The target is a group II intron maturase-specific domain-containing protein from bacteria.

Target sequence: MRRPANHRIAGRQARSLLAKRLPGSRRSTVRQHLARSQRIAELIWRRWHVGPGQWRLKHLRWYLLTRTAHLGSGTRYRHWLTVRLLIVALDKDSWIERLDGPWVRPSGERGELKPGRPPNLPSPPSDWDSGP

Starting minibinder: GLGEEEEEEKLNLAVDQVTEKIMDKYAERVEDLANRIKDEREIRRGFRKILRNAKRKVRRELAGMPLKRKKREEKVRKFEKAFRTVGEDFITR

Structure prediction before any mutation:
Amino acid sequence: MRRPANHRIAGRQARSLLAKRLPGSRRSTVRQHLARSQRIAELIWRRWHVGPGQWRLKHLRWYLLTRTAHLGSGTRYRHWLTVRLLIVALDKDSWIERLDGPWVRPSGERGELKPGRPPNLPSPPSDWDSGP
Amino acid sequence: GLGEEEEEEKLNLAVDQVTEKIMDKYAERVEDLANRIKDEREIRRGFRKILRNAKRKVRRELAGMPLKRKKREEKVRKFEKAFRTVGEDFITR
């Protein structure tokens, strides 16, 4: 994905990225995700002049920490859901566990970081990797 | 009951939508200020004026909503704290 020349192009890139993965729905929730993704990309571009193809973890962390800090916990959680959709669409799923904060739950409680849980058993592999 | 919780959530969403729009509008003014002016003292002076205007706008918009005074002032404080963080990003970039 090419580096966008302005904020409007960056916003369209992010919106298109989600629209391809949320096909055909006219539900208000989908529209909110699309509009929010566009806005997120526009704000990141204004700060760093990058689009979704050049995003680093710091760009999404900045958005969640700074642009949603004044919102109620339920609204902040909805912004997090949009960010998660963008991360998945960019094939950056490993970023999700590194973006812990008060936005991961609608209550405002932080999630647990996924620490690397040292394996103390040879057999139970399912929960071994509970974050670094 | 349940109807009260839905009405409270709708009110919180409306407050958040309003404060989000105000944040975006006035943060853009801080960005423009920081890009146009070189002297940090002058930038911070202009920032304080922009922040004062943004807070006034938040108060005016929330005053038309069925919010208790304590809740309204809490939202203004949270808005100001967030706005100062956003502004500092532009000023010290």

All structures and outcomes here are computational predictions, judged at the binding interface rather than measured.

## Mutant 1

Problem: Binder E20 forms a salt bridge with target R39, while binder F90 has no stable contact. Is E20K+F90R predicted to improve recognition of the target?

Solution: No, predicted recognition worsens sharply. No reliable binding arrangement emerges. Lysine may repel R39, though either mutation could be responsible.

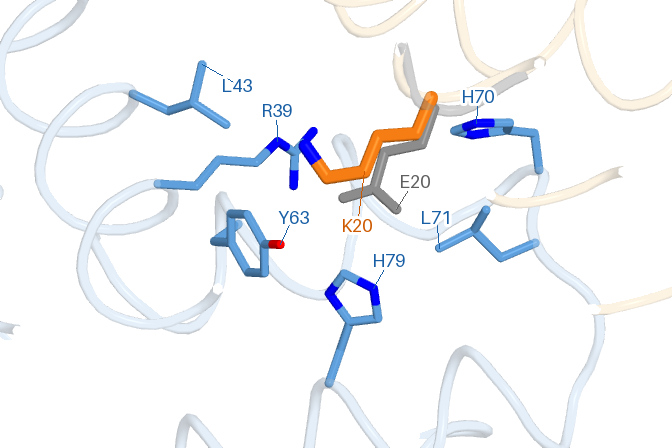
Overlay of E20K near target R39, with the old side chain gray, the new one orange and target residues blue. Dashes in these pictures mark polar contacts in a single prediction; a bond that most other predictions lack is treated as absent in the text.

## Mutant 2

Problem: Binder A27 grazes target R67, and binder K78 rests against target H70. Up, down or flat: how does A27P+K78Y affect predicted binding?

Solution: Far down. The binder cannot be placed with confidence. Proline may disrupt its first helix, but tyrosine's effect cannot be separated out.

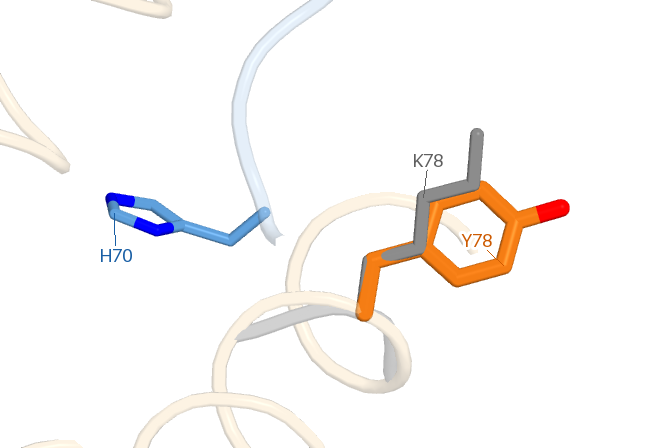
Overlay of K78Y near target H70.

## Mutant 3

Problem: Binder L13 and T85 lie against target R78 and T66, respectively. Would ordering L13Q+T85S be expected to give me a better binder?

Solution: No, an equivalent one is predicted. Q13 only brushes target T75 and R78, and S85 skims T66, suggesting that the original packing contributes little.

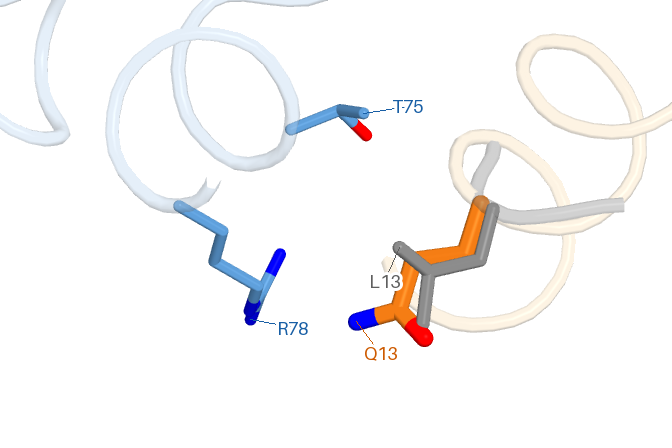
L13Q beside target T75 and R78.

## Mutant 4

Problem: Binder D16 nestles against target L71 and hydrogen-bonds to T75 and the G72 backbone. Binder A82 sits against target A69 and H70. Does D16Y+A82T improve modelled recognition?

Solution: No, modelled recognition is far worse, with no dependable complex. Both sites may be too tight for larger side chains.

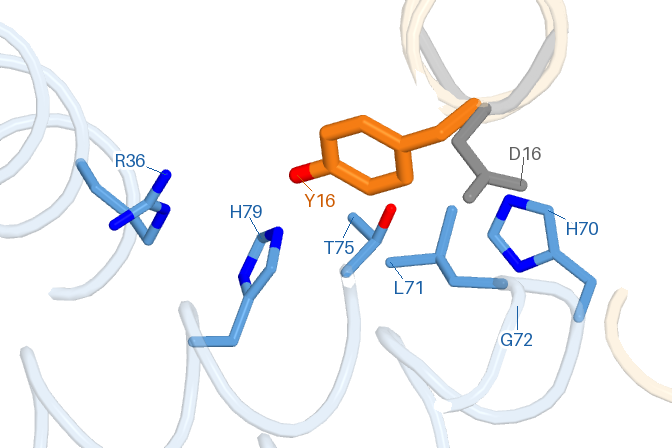
Overlay of D16Y near target L71, G72 and T75.

## Mutant 5

Problem: Binder D16 hydrogen-bonds to target G72 and T75, and binder K78 contacts target H70. Does D16L+K78Q send predicted binding up, down or leave it flat?

Solution: Steeply down, and the binder's placement is uncertain. Leucine's side chain cannot accept hydrogen bonds as aspartate's does, a plausible cause, although K78Q may contribute.

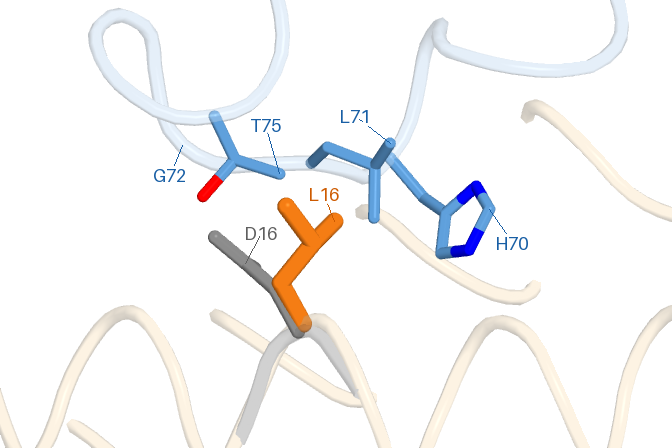
Overlay of D16L near target G72 and T75.

## Mutant 6

Problem: On the binder's first helix, D16 hydrogen-bonds to target G72 and T75, and E20 pairs with target R39. Should I expect a better binder from ordering D16M+E20M?

Solution: No, a much worse one is predicted, without a trustworthy docking position. Uncharged methionines probably cannot replace the polar interactions of these acids.

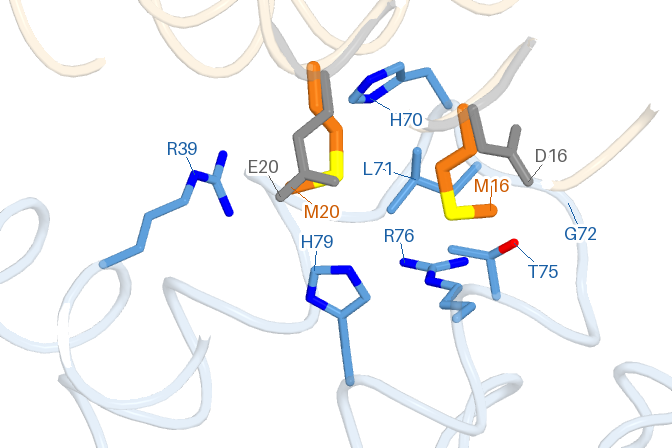
Overlay of D16M+E20M near target R39, G72 and T75.

## Mutant 7

Problem: Binder E28 makes a salt bridge with target R46. Does E28K confer improved recognition in the prediction?

Solution: No; predicted recognition is essentially unaffected. K28 lies against R46 despite their like charges. The original bridge seems dispensable, perhaps because binder E31 also pairs with R46.

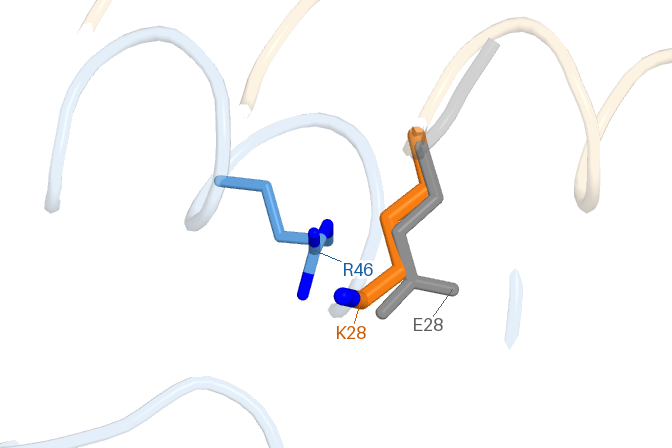
E28K beside target R46.

## Mutant 8

Problem: Binder L13 leans on target R78, while binder R84 has no lasting contact. Up, down or flat: what does L13E+R84E do to computed binding?

Solution: Up, making this the best design so far. E13 keeps the packing against R78 and adds a salt bridge. E84 makes no steady contact, but its charge may suit this arginine-rich target. Either mutation could explain the gain.

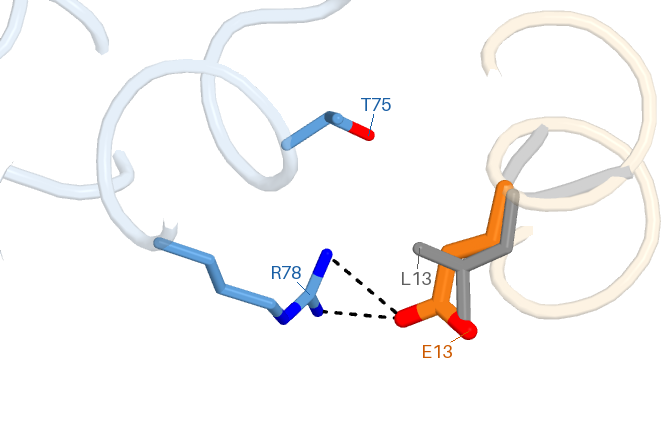
Overlay of L13E near target T75 and R78.

## Mutant 9

Problem: Binder D24 forms salt bridges with target R39 and R67, and binder F79 grazes target H70. Would ordering D24E+F79H give me a better predicted binder than I have now?

Solution: No, a far worse one, with no reliably modelled complex. Glutamate may be too long to fit between the arginines, or histidine may disturb the binder's own packing.

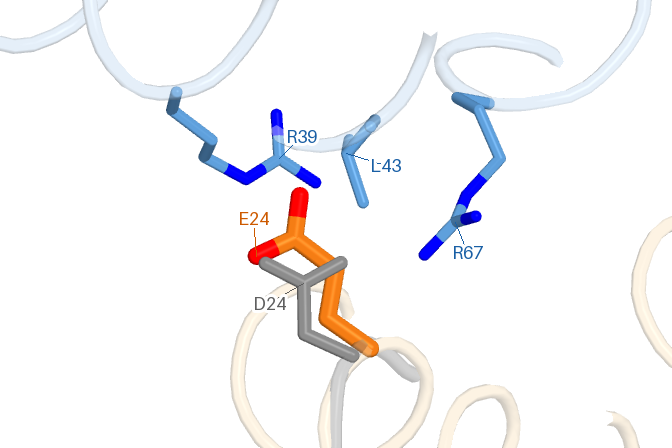
Overlay of D24E near target R39 and R67.

## Mutant 10

Problem: Binder E13 pairs with target R78, while binder Q17 lacks a stable contact. Is E13T+Q17A predicted to improve recognition?

Solution: Yes, predicted recognition improves, and both mutations are kept. T13 hydrogen-bonds to R78 and rests against target P132. Threonine's hydroxyl and methyl groups may suit this mixed site, while A17, still without steady contact, may stabilize the helix.

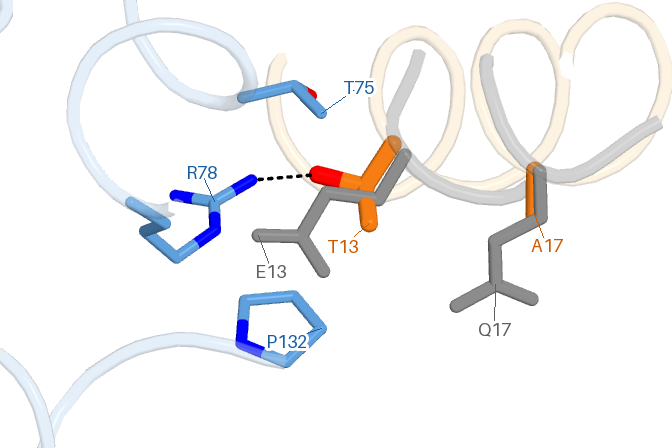
E13T+Q17A with target T75, R78 and P132.

## Mutant 11

Problem: Binder E20 pairs with target R39 and here also hydrogen-bonds to target H79. Binder A27 brushes target R67. Is predicted binding up, down or flat with E20H+A27Y?

Solution: Far down. The binder docks differently: H20 hydrogen-bonds to the backbone of target K20 and L22, and Y27 meets target P23 and R27. Lost charge or added bulk may disfavor the original site.

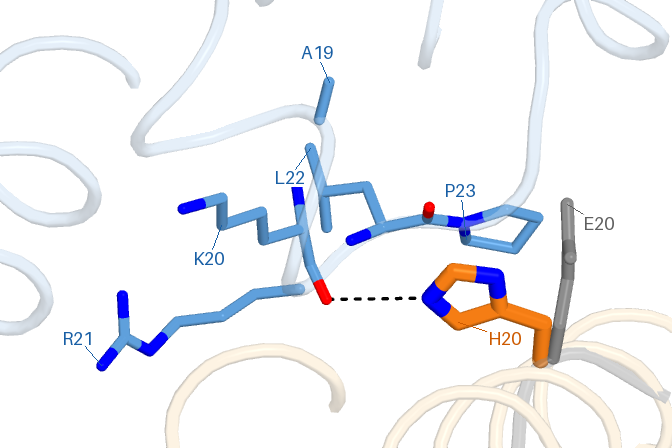
Overlay of E20H near target K20, L22 and P23.

## Mutant 12

Problem: Binder T19 hydrogen-bonds to target H70. Binder D89 forms a salt bridge with target R47 and a hydrogen bond with target W62. Would ordering T19H+D89Q be expected to give me a better binder?

Solution: No, a much worse one is predicted, and its position is unresolved. Glutamine cannot keep the salt bridge, and histidine may crowd H70.

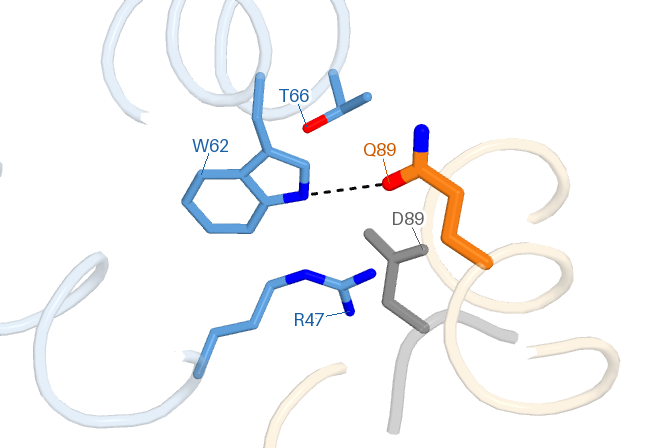
D89Q with target R47, W62 and T66.

## Mutant 13

Problem: F90, on the binder's third helix, has no persistent target contact. Does F90Y improve modelled recognition?

Solution: Yes, modelled recognition improves, and F90Y joins the best design so far. Y90 lightly contacts target R47 and R67. Its added hydroxyl may suit these polar neighbors, though such faint contacts do not fully explain the gain.

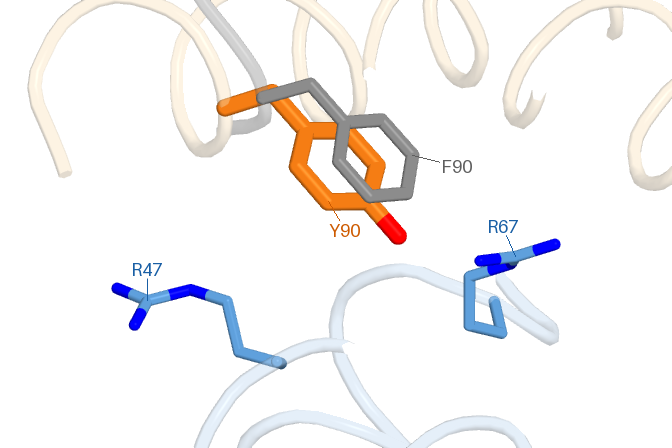
F90Y beside target R47 and R67.

## Mutant 14

Problem: Neither N35 nor N53, on the binder's first and second helices, steadily contacts the target. Up, down or flat: how does N35D+N53D affect predicted binding?

Solution: Flat, so neither mutation is kept. Neither aspartate engages the target, although binder E28 now settles against target R46. Extra negative charge alone appears insufficient.

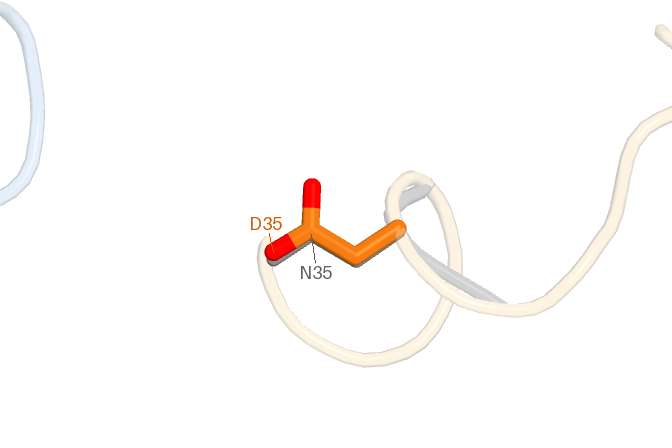
N35D, with no target residue near enough to draw.

## Mutant 15

Problem: Binder A82 sits against target loop residues A69 and H70. Should I expect a better binder from ordering A82L?

Solution: No, a far worse one is predicted. The binder relocates, with L82 against target R21 and V88. This lone mutation suggests that leucine is too bulky for the original site.

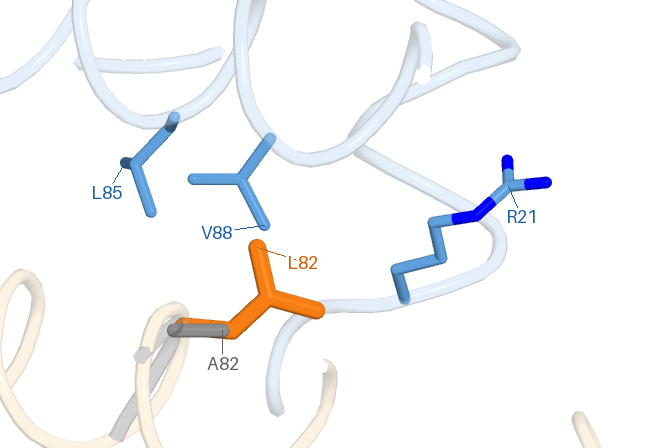
Overlay of A82L near target R21 and V88.

## Mutant 16

Problem: Binder E28 pairs with target R46. Is E28M predicted to confer improved recognition?

Solution: No; predicted recognition is about the same. M28 lies along R46, while binder E20 shifts its packing from target R39 to L71. As with lysine, the charge at position 28 seems to matter little.

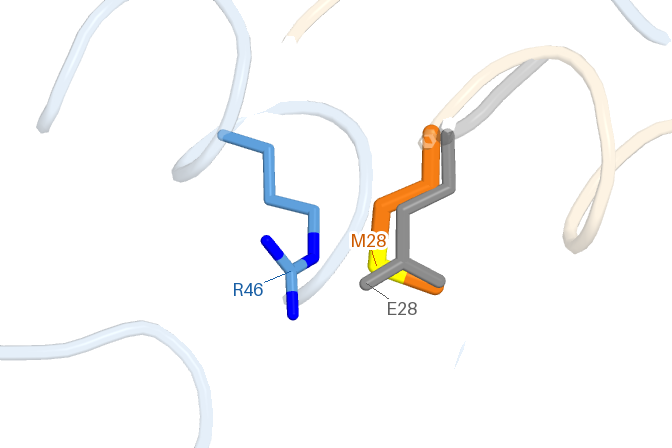
E28M beside target R46.

## Mutant 17

Problem: Binder T13 contacts target R78 and P132, and binder A82 contacts target A69 and H70. Is computed binding up, down or flat with T13E+A82S?

Solution: Down. E13 regains the R78 salt bridge but loses P132, while S82 keeps H70 but loses A69. Either loss of nonpolar contact could be the cause.

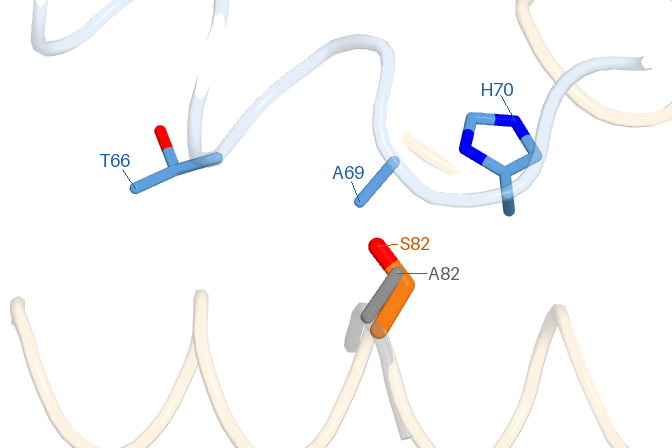
A82S with target T66, A69 and H70.

## Mutant 18

Problem: Binder D89 rests against target R47, forms a salt bridge with it and hydrogen-bonds to target W62. Would ordering D89E give me a better predicted binder?

Solution: No, a worse one is predicted. E89 retains the polar interactions but loses the packing against R47, suggesting that the shorter acid fits more snugly.

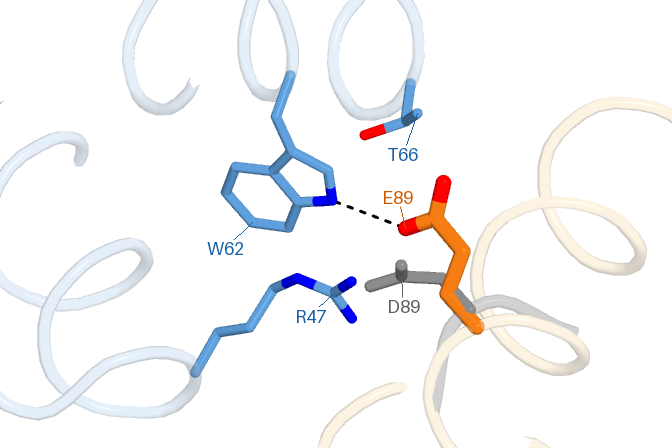
D89E beside target R47 and W62.

## Mutant 19

Problem: Binder E20 pairs with target R39, and binder F79 skims target H70. Does E20R+F79Y improve predicted recognition?

Solution: No, predicted recognition worsens greatly. The binder sits differently, with both new residues hydrogen-bonding to the backbone of target K20, and Y79 against target R21. Losing the R39 bridge is a likely cause, although E20 is never mutated alone.

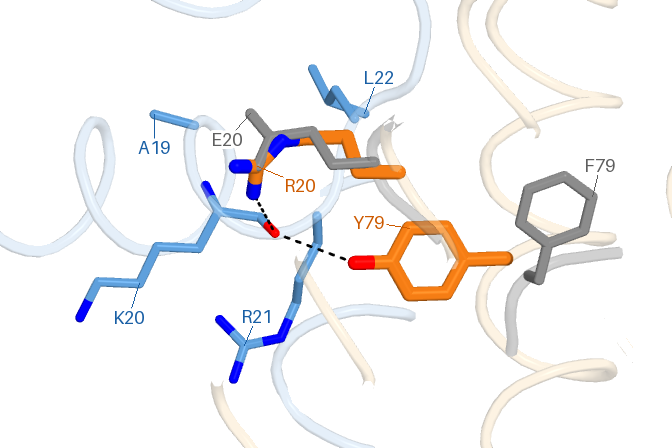
Overlay of E20R+F79Y near target K20 and R21.

## What the predictions favor

The best design overall carries L13T+Q17A+R84E+F90Y. Its interface is confidently modelled, and it is predicted to bind far better than the start.

Final sequence: GLGEEEEEEKLNTAVDAVTEKIMDKYAERVEDLANRIKDEREIRRGFRKILRNAKRKVRRELAGMPLKRKKREEKVRKFEKAFETVGEDYITR

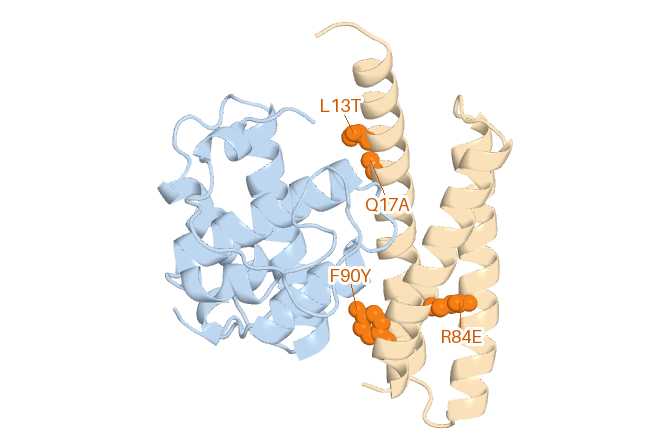
The final complex, with the target pale blue, the binder pale orange and side chains that differ from the start as orange spheres.

The predictions favor well-placed acids on the binder's first and third helices: D16 for target G72 and T75, E20 for target R39, D24 for target R39 and R67, and D89 for target R47 and W62. Aspartate beats glutamate at position 89, while the evidence for the other acids comes from paired mutations.

Elsewhere on the binder, they favor a small alanine at 82 against the target loop and tyrosine over phenylalanine at 90. Threonine at 13, reaching target R78 and P132, does well alongside alanine at 17. Position 28 tolerates lysine or methionine.

The changes to avoid are bulk at binder position 82, replacement of the central acids even with the charge preserved, and probably proline within the first helix.